# Shaping a minibinder against an Alistipes helix-turn-helix protein

The binder covered a patch of hydrophobic helical side chains, bordered by loops with polar and charged residues, on a helix-turn-helix protein from Alistipes. All structures and binding effects described here came from computation rather than experiment.

Target sequence, possibly a single domain: MIKRHRNEKLIRAAGMRLRELREARGLSQEKVLFETNIHLSNIENGRQDITIATLVELCSTYDTSLEDFFKGMKYARSGTK

Starting 90-residue minibinder: DDDDEDDDEFEEFLEIFSKFLSPKALKALINIRSAKKSGKLSPKVTKKIEEMLAALALYIEFMVEAGISDDEIEEELYENLTLIAEAISQ

The binder's helix 3 lay across the target's Leu10, Ile52, Leu66, Phe70 and Tyr75, while helix 4 reached Arg6, Asn7 and Ile52. Each variant was made from the best design so far, called the parent, and compared with it.

## Helices 3 and 4 around the target's Ile52

The first variant had glutamine in place of Leu56 and aspartate in place of Glu75, and predicted affinity decreased. The original residues had only grazed the target's Ile52 and Arg4, respectively. The variant could not be placed reliably on the target, and such faint contacts did not explain why.

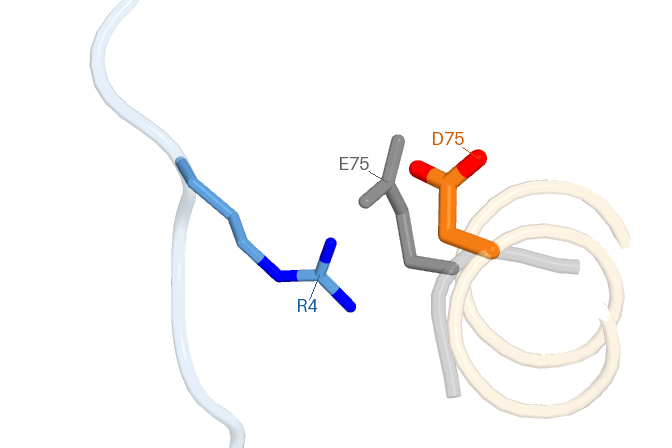
Aspartate in place of Glu75 near the target's Arg4, with the old side chain gray, the new one orange and target residues blue. Throughout, dashed lines are the polar contacts of just the one model drawn; a bond that most other predictions lack is treated as absent in the text.

Glutamate in place of Leu83 was expected to enhance affinity. The leucine had made no consistent contact, whereas the glutamate lay against the target's Thr51 and hydrogen-bonded to it. The binder's Ile84 also settled onto the target's Ile52. A hydrogen-bond acceptor probably suited this polar spot, and the variant became the parent.

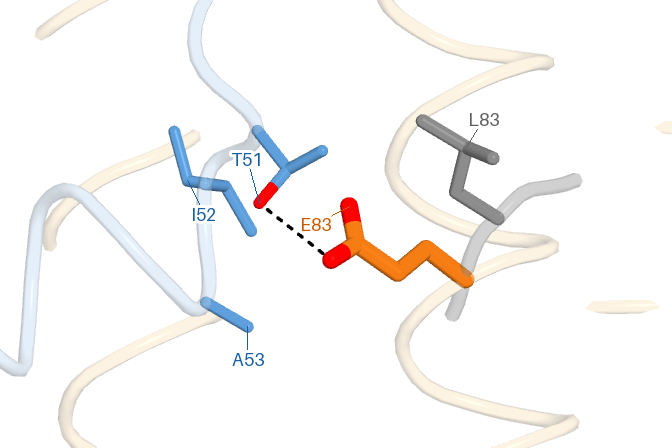
Glutamate in place of Leu83, with the target's Thr51, Ile52 and Ala53.

With leucine in place of Ala55 and isoleucine in place of Leu56, the binder was much less likely to bind, by the model. Ala55 had nestled against the target's Ile52 and Leu66, while Leu56 only brushed Ile52. No dependable complex emerged. Crowding was plausible, but this pair could not show which mutation was responsible.

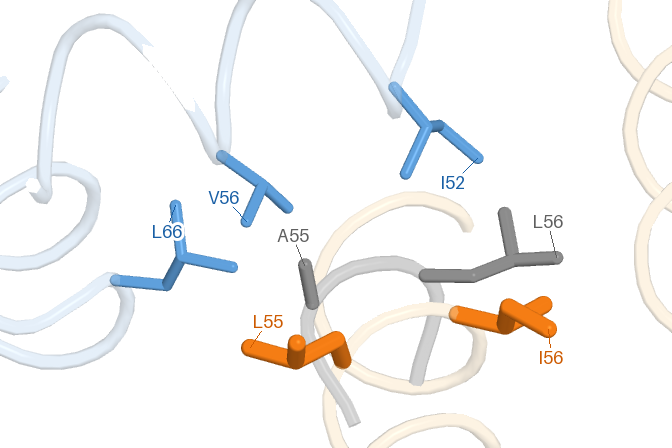
Leucine in place of Ala55 and isoleucine in place of Leu56, with the target's Ile52, Val56 and Leu66.

## From the target's Leu10 across to Ile52

Valine in place of Met63 lowered predicted affinity. Both side chains touched the target's Leu10, but the binder's Leu58 lost its contact with the target's Glu67, and Ile84 lost Ile52. The shorter, branched valine may have changed how the helices sat, so the parent was kept.

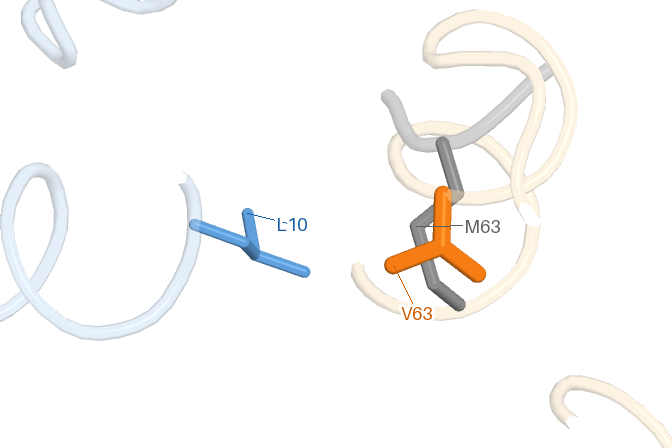
Valine in place of Met63, beside the target's Leu10.

Next came phenylalanine in place of Met52 and asparagine in place of Glu72, and predicted affinity fell sharply. Met52 had fitted against the target's Ile52, Ala53 and Val56, while Glu72 skimmed Asn7. The variant's position on the target was uncertain. A rigid ring may not fit where flexible methionine did, although neither mutation was tested alone.

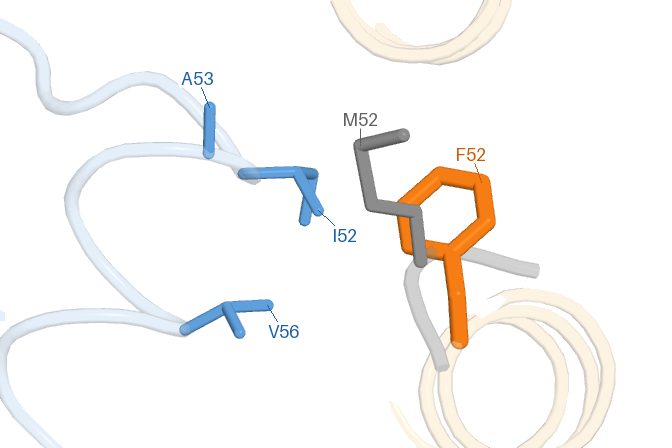
Phenylalanine in place of Met52, with the target's Ile52, Ala53 and Val56.

Serine in place of Leu56, together with leucine in place of Glu72, left predicted affinity essentially unchanged. Serine grazed the target's Ile52 as leucine had, and Leu72 made fuller contact with Asn7. The binder's Glu51 reached the target's Val56, Tyr59 reached Leu10, and Glu83 bonded to the Ala53 backbone, but Ile84 slipped off Ile52. Neither original side chain seemed essential, though the parent stayed.

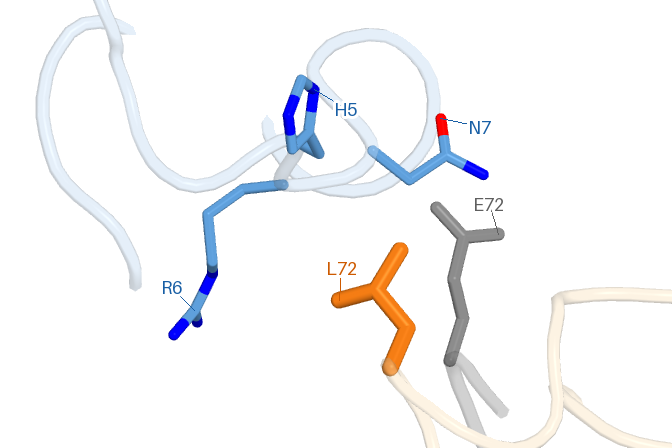
Leucine in place of Glu72, with the target's His5, Arg6 and Asn7.

A variant with threonine in place of Phe62 and glycine in place of Glu83 was expected to reduce affinity greatly. Phe62 had sat among the target's Leu10, Phe70, Met73 and Tyr75, and Glu83 had bonded to Thr51. With the ring and the carboxylate both gone, no convincing binding mode remained, and either loss could have contributed.

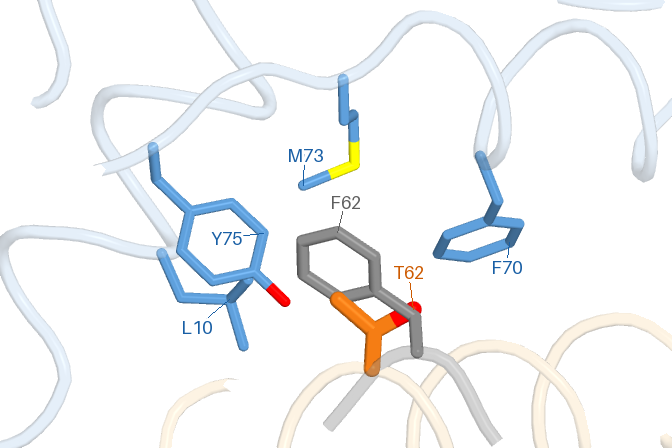
Threonine in place of Phe62, with the target's Leu10, Phe70, Met73 and Tyr75.

Phenylalanine in place of Ile84 made binding less likely, by the model. Isoleucine had leaned on the target's Ile52, whereas the ring found no lasting partner, perhaps because its shape fitted poorly. The binder's Leu56 and Tyr59 gained contacts with the target's Ile52 and Leu10, respectively, but the mutation was not kept.

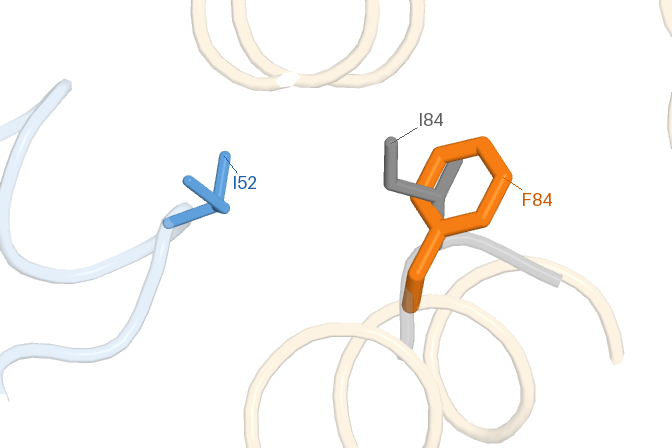
Phenylalanine in place of Ile84, near the target's Ile52.

## The face of helix 3 and the target's Asn7 edge

Leucine in place of Ala55, this time alone, caused a large decrease in predicted affinity. Alanine's snug fit against the target's Ile52 and Leu66 gave way to an unreliable complex. This mutation was therefore enough to account for the earlier result with Ile56. There was probably room for little more than a methyl group.

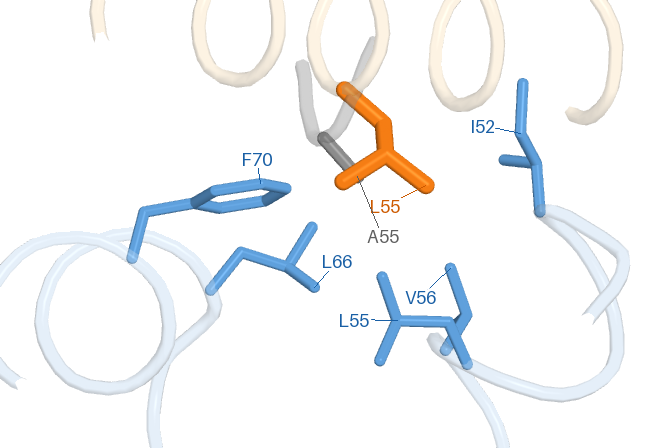
Leucine in place of Ala55, with the target's Ile52, Leu55, Val56, Leu66 and Phe70.

With lysine in place of Glu72, predicted affinity dropped steeply. The glutamate had made only glancing contact with the target's Asn7, yet the variant could not be positioned with confidence. Since leucine had been tolerated here alongside Ser56, losing the acid seemed an insufficient explanation. More likely, a positive charge was unwelcome near the target's Arg4 and Arg6.

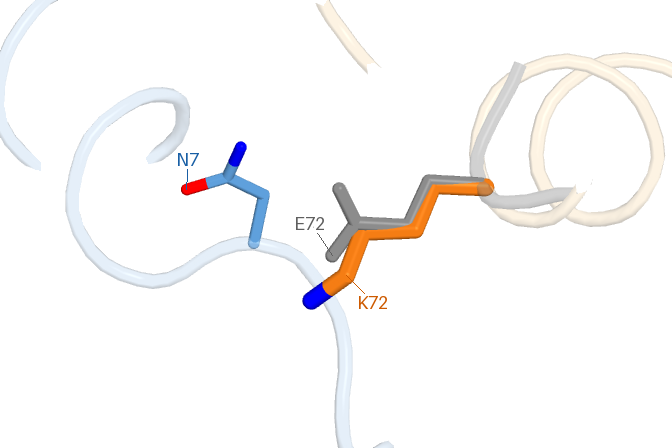
Lysine in place of Glu72, near the target's Asn7.

Serine in place of Phe62 was expected to reduce affinity severely. The ring's contacts with the target's Leu10, Phe70, Met73 and Tyr75 were given up, and no clear binding arrangement took their place. A small polar side chain presumably left this hydrophobic pocket empty, which also fitted the threonine result.

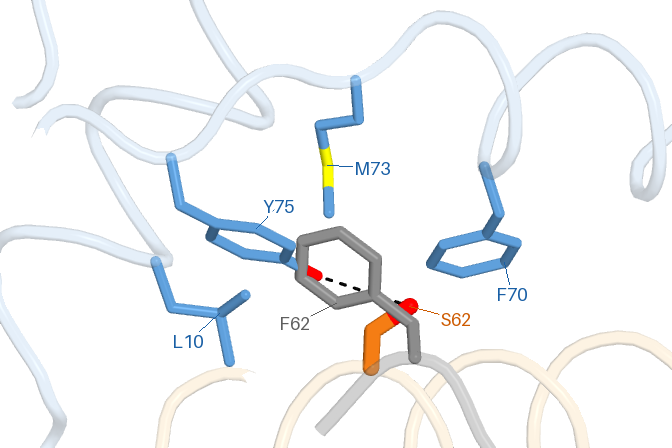
Serine in place of Phe62, with the target's Leu10, Phe70, Met73 and Tyr75.

Combining glutamine in place of Tyr59 with leucine in place of Ile84 left the binder far less likely to bind, by the model. Tyr59 had rested on the target's Phe70 and Ile84 on Ile52, and the variant had no trustworthy placement. Lost aromatic contact was a reasonable suspect, but the change at 84 could not be excluded.

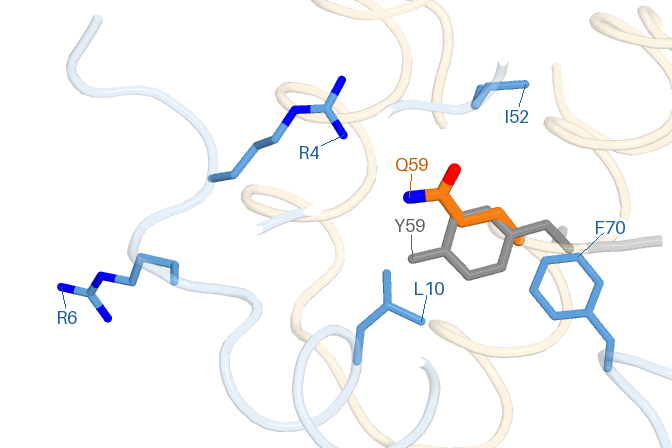
Glutamine in place of Tyr59, with the target's Arg4, Arg6, Leu10, Ile52 and Phe70.

## The rim of the interface

For tyrosine in place of Leu58 plus aspartate in place of Glu79, predicted affinity increased. Tyrosine kept leucine's contacts with the target's Leu66, Glu67 and Phe70, and aspartate formed a salt bridge with Arg4, which glutamate had merely rested against. The binder's Tyr59 also gained the target's Leu10, and Glu72 hydrogen-bonded to Asn7. Either the broader ring or the charge pair could have helped, and both mutations were carried forward.

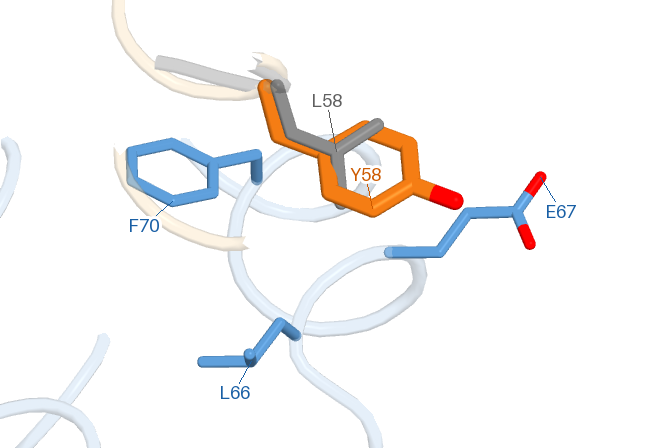
Tyrosine in place of Leu58, with the target's Leu66, Glu67 and Phe70.

Arginine in place of Glu76 made the binder more likely to bind, by the model. Glu76 had paired with the target's Arg6 in the starting design, but in the parent it sat close to Asp49, a like charge. Arginine formed a salt bridge with Asp49 and lay against Leu10. Turning repulsion into attraction probably explained the gain, and this became the parent.

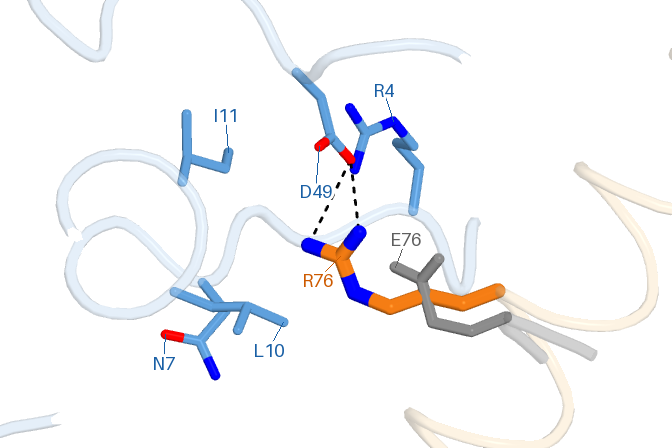
Arginine in place of Glu76, with the target's Arg4, Asn7, Leu10, Ile11 and Asp49.

Asparagine in place of Ala66, paired with alanine in place of Ile88, raised predicted affinity. Asparagine touched the target's Tyr75 just as alanine had, and neither residue at 88 engaged the target consistently. The contacts offered no explanation, but both mutations were kept.

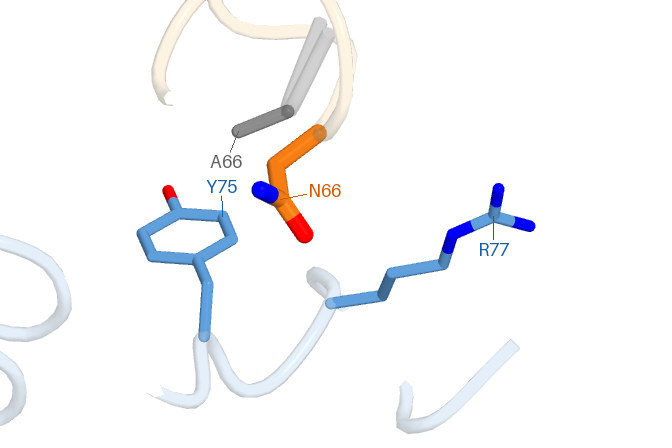
Asparagine in place of Ala66, with the target's Tyr75 and Arg77.

Glutamate in place of Met63 and aspartate in place of Glu83 were together expected to reduce affinity substantially. Glu63 still touched the target's Leu10, but brought a charge to a hydrophobic surface. Glu83 had contacted Thr51 and bonded to the backbone of Ile52 and Ala53, whereas Asp83, perhaps too short, held nothing steadily. The binder's Ala55 gained the target's Ile52, but Glu72 lost Asn7 and Arg76 lost Leu10. The two mutations' effects could not be separated.

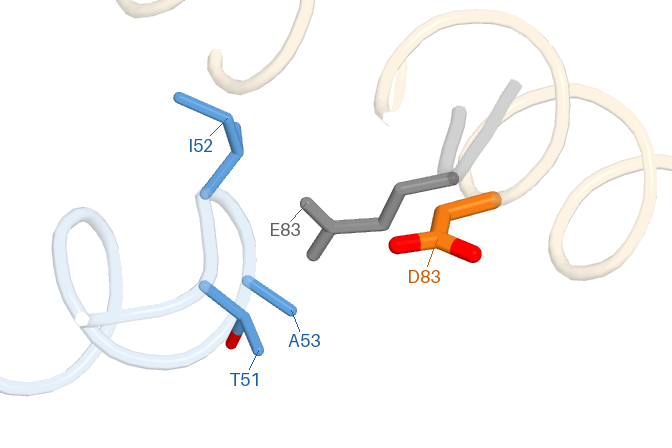
Aspartate in place of Glu83, with the target's Thr51, Ile52 and Ala53.

## The whole interface

The best design carried Tyr58, Asn66, Arg76, Asp79, Glu83 and Ala88. Its predicted affinity was far higher than the starting design's, and its interface was modelled with confidence.

Final sequence: DDDDEDDDEFEEFLEIFSKFLSPKALKALINIRSAKKSGKLSPKVTKKIEEMLAALAYYIEFMVENGISDDEIEERLYDNLTEIAEAASQ

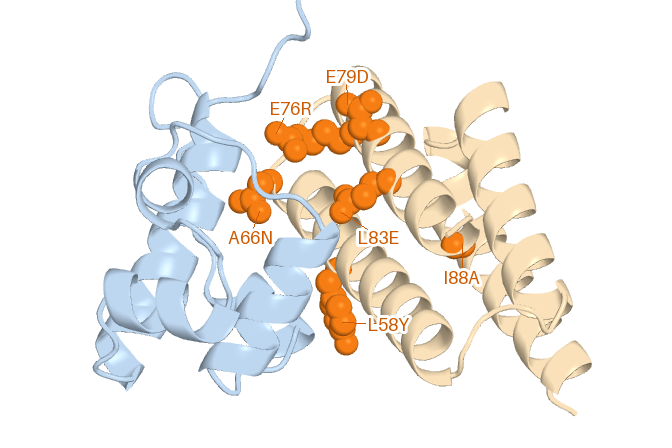
The final complex, with the target pale blue, the binder pale orange and side chains that differ from the start as orange spheres.

On the binder's helix 3, the predictions favored a large hydrophobic ring at 62 for the target's Leu10, Phe70, Met73 and Tyr75, and a small alanine at 55 facing Leu66. Methionine was preferred to valine at 63. Met52, Tyr58 and Tyr59 completed this hydrophobic face, though their individual contributions were never isolated.

On helix 4, the predictions favored arginine at 76 opposite the target's Asp49, and glutamate at 83 to reach Thr51 and the neighboring backbone. Glu72 hydrogen-bonded to Asn7, while Asp79's salt bridge was not among the final contacts. The modelled results argued against bulk at 55, small polar residues at 62, lysine at 72, an acid at 76 and phenylalanine at 84.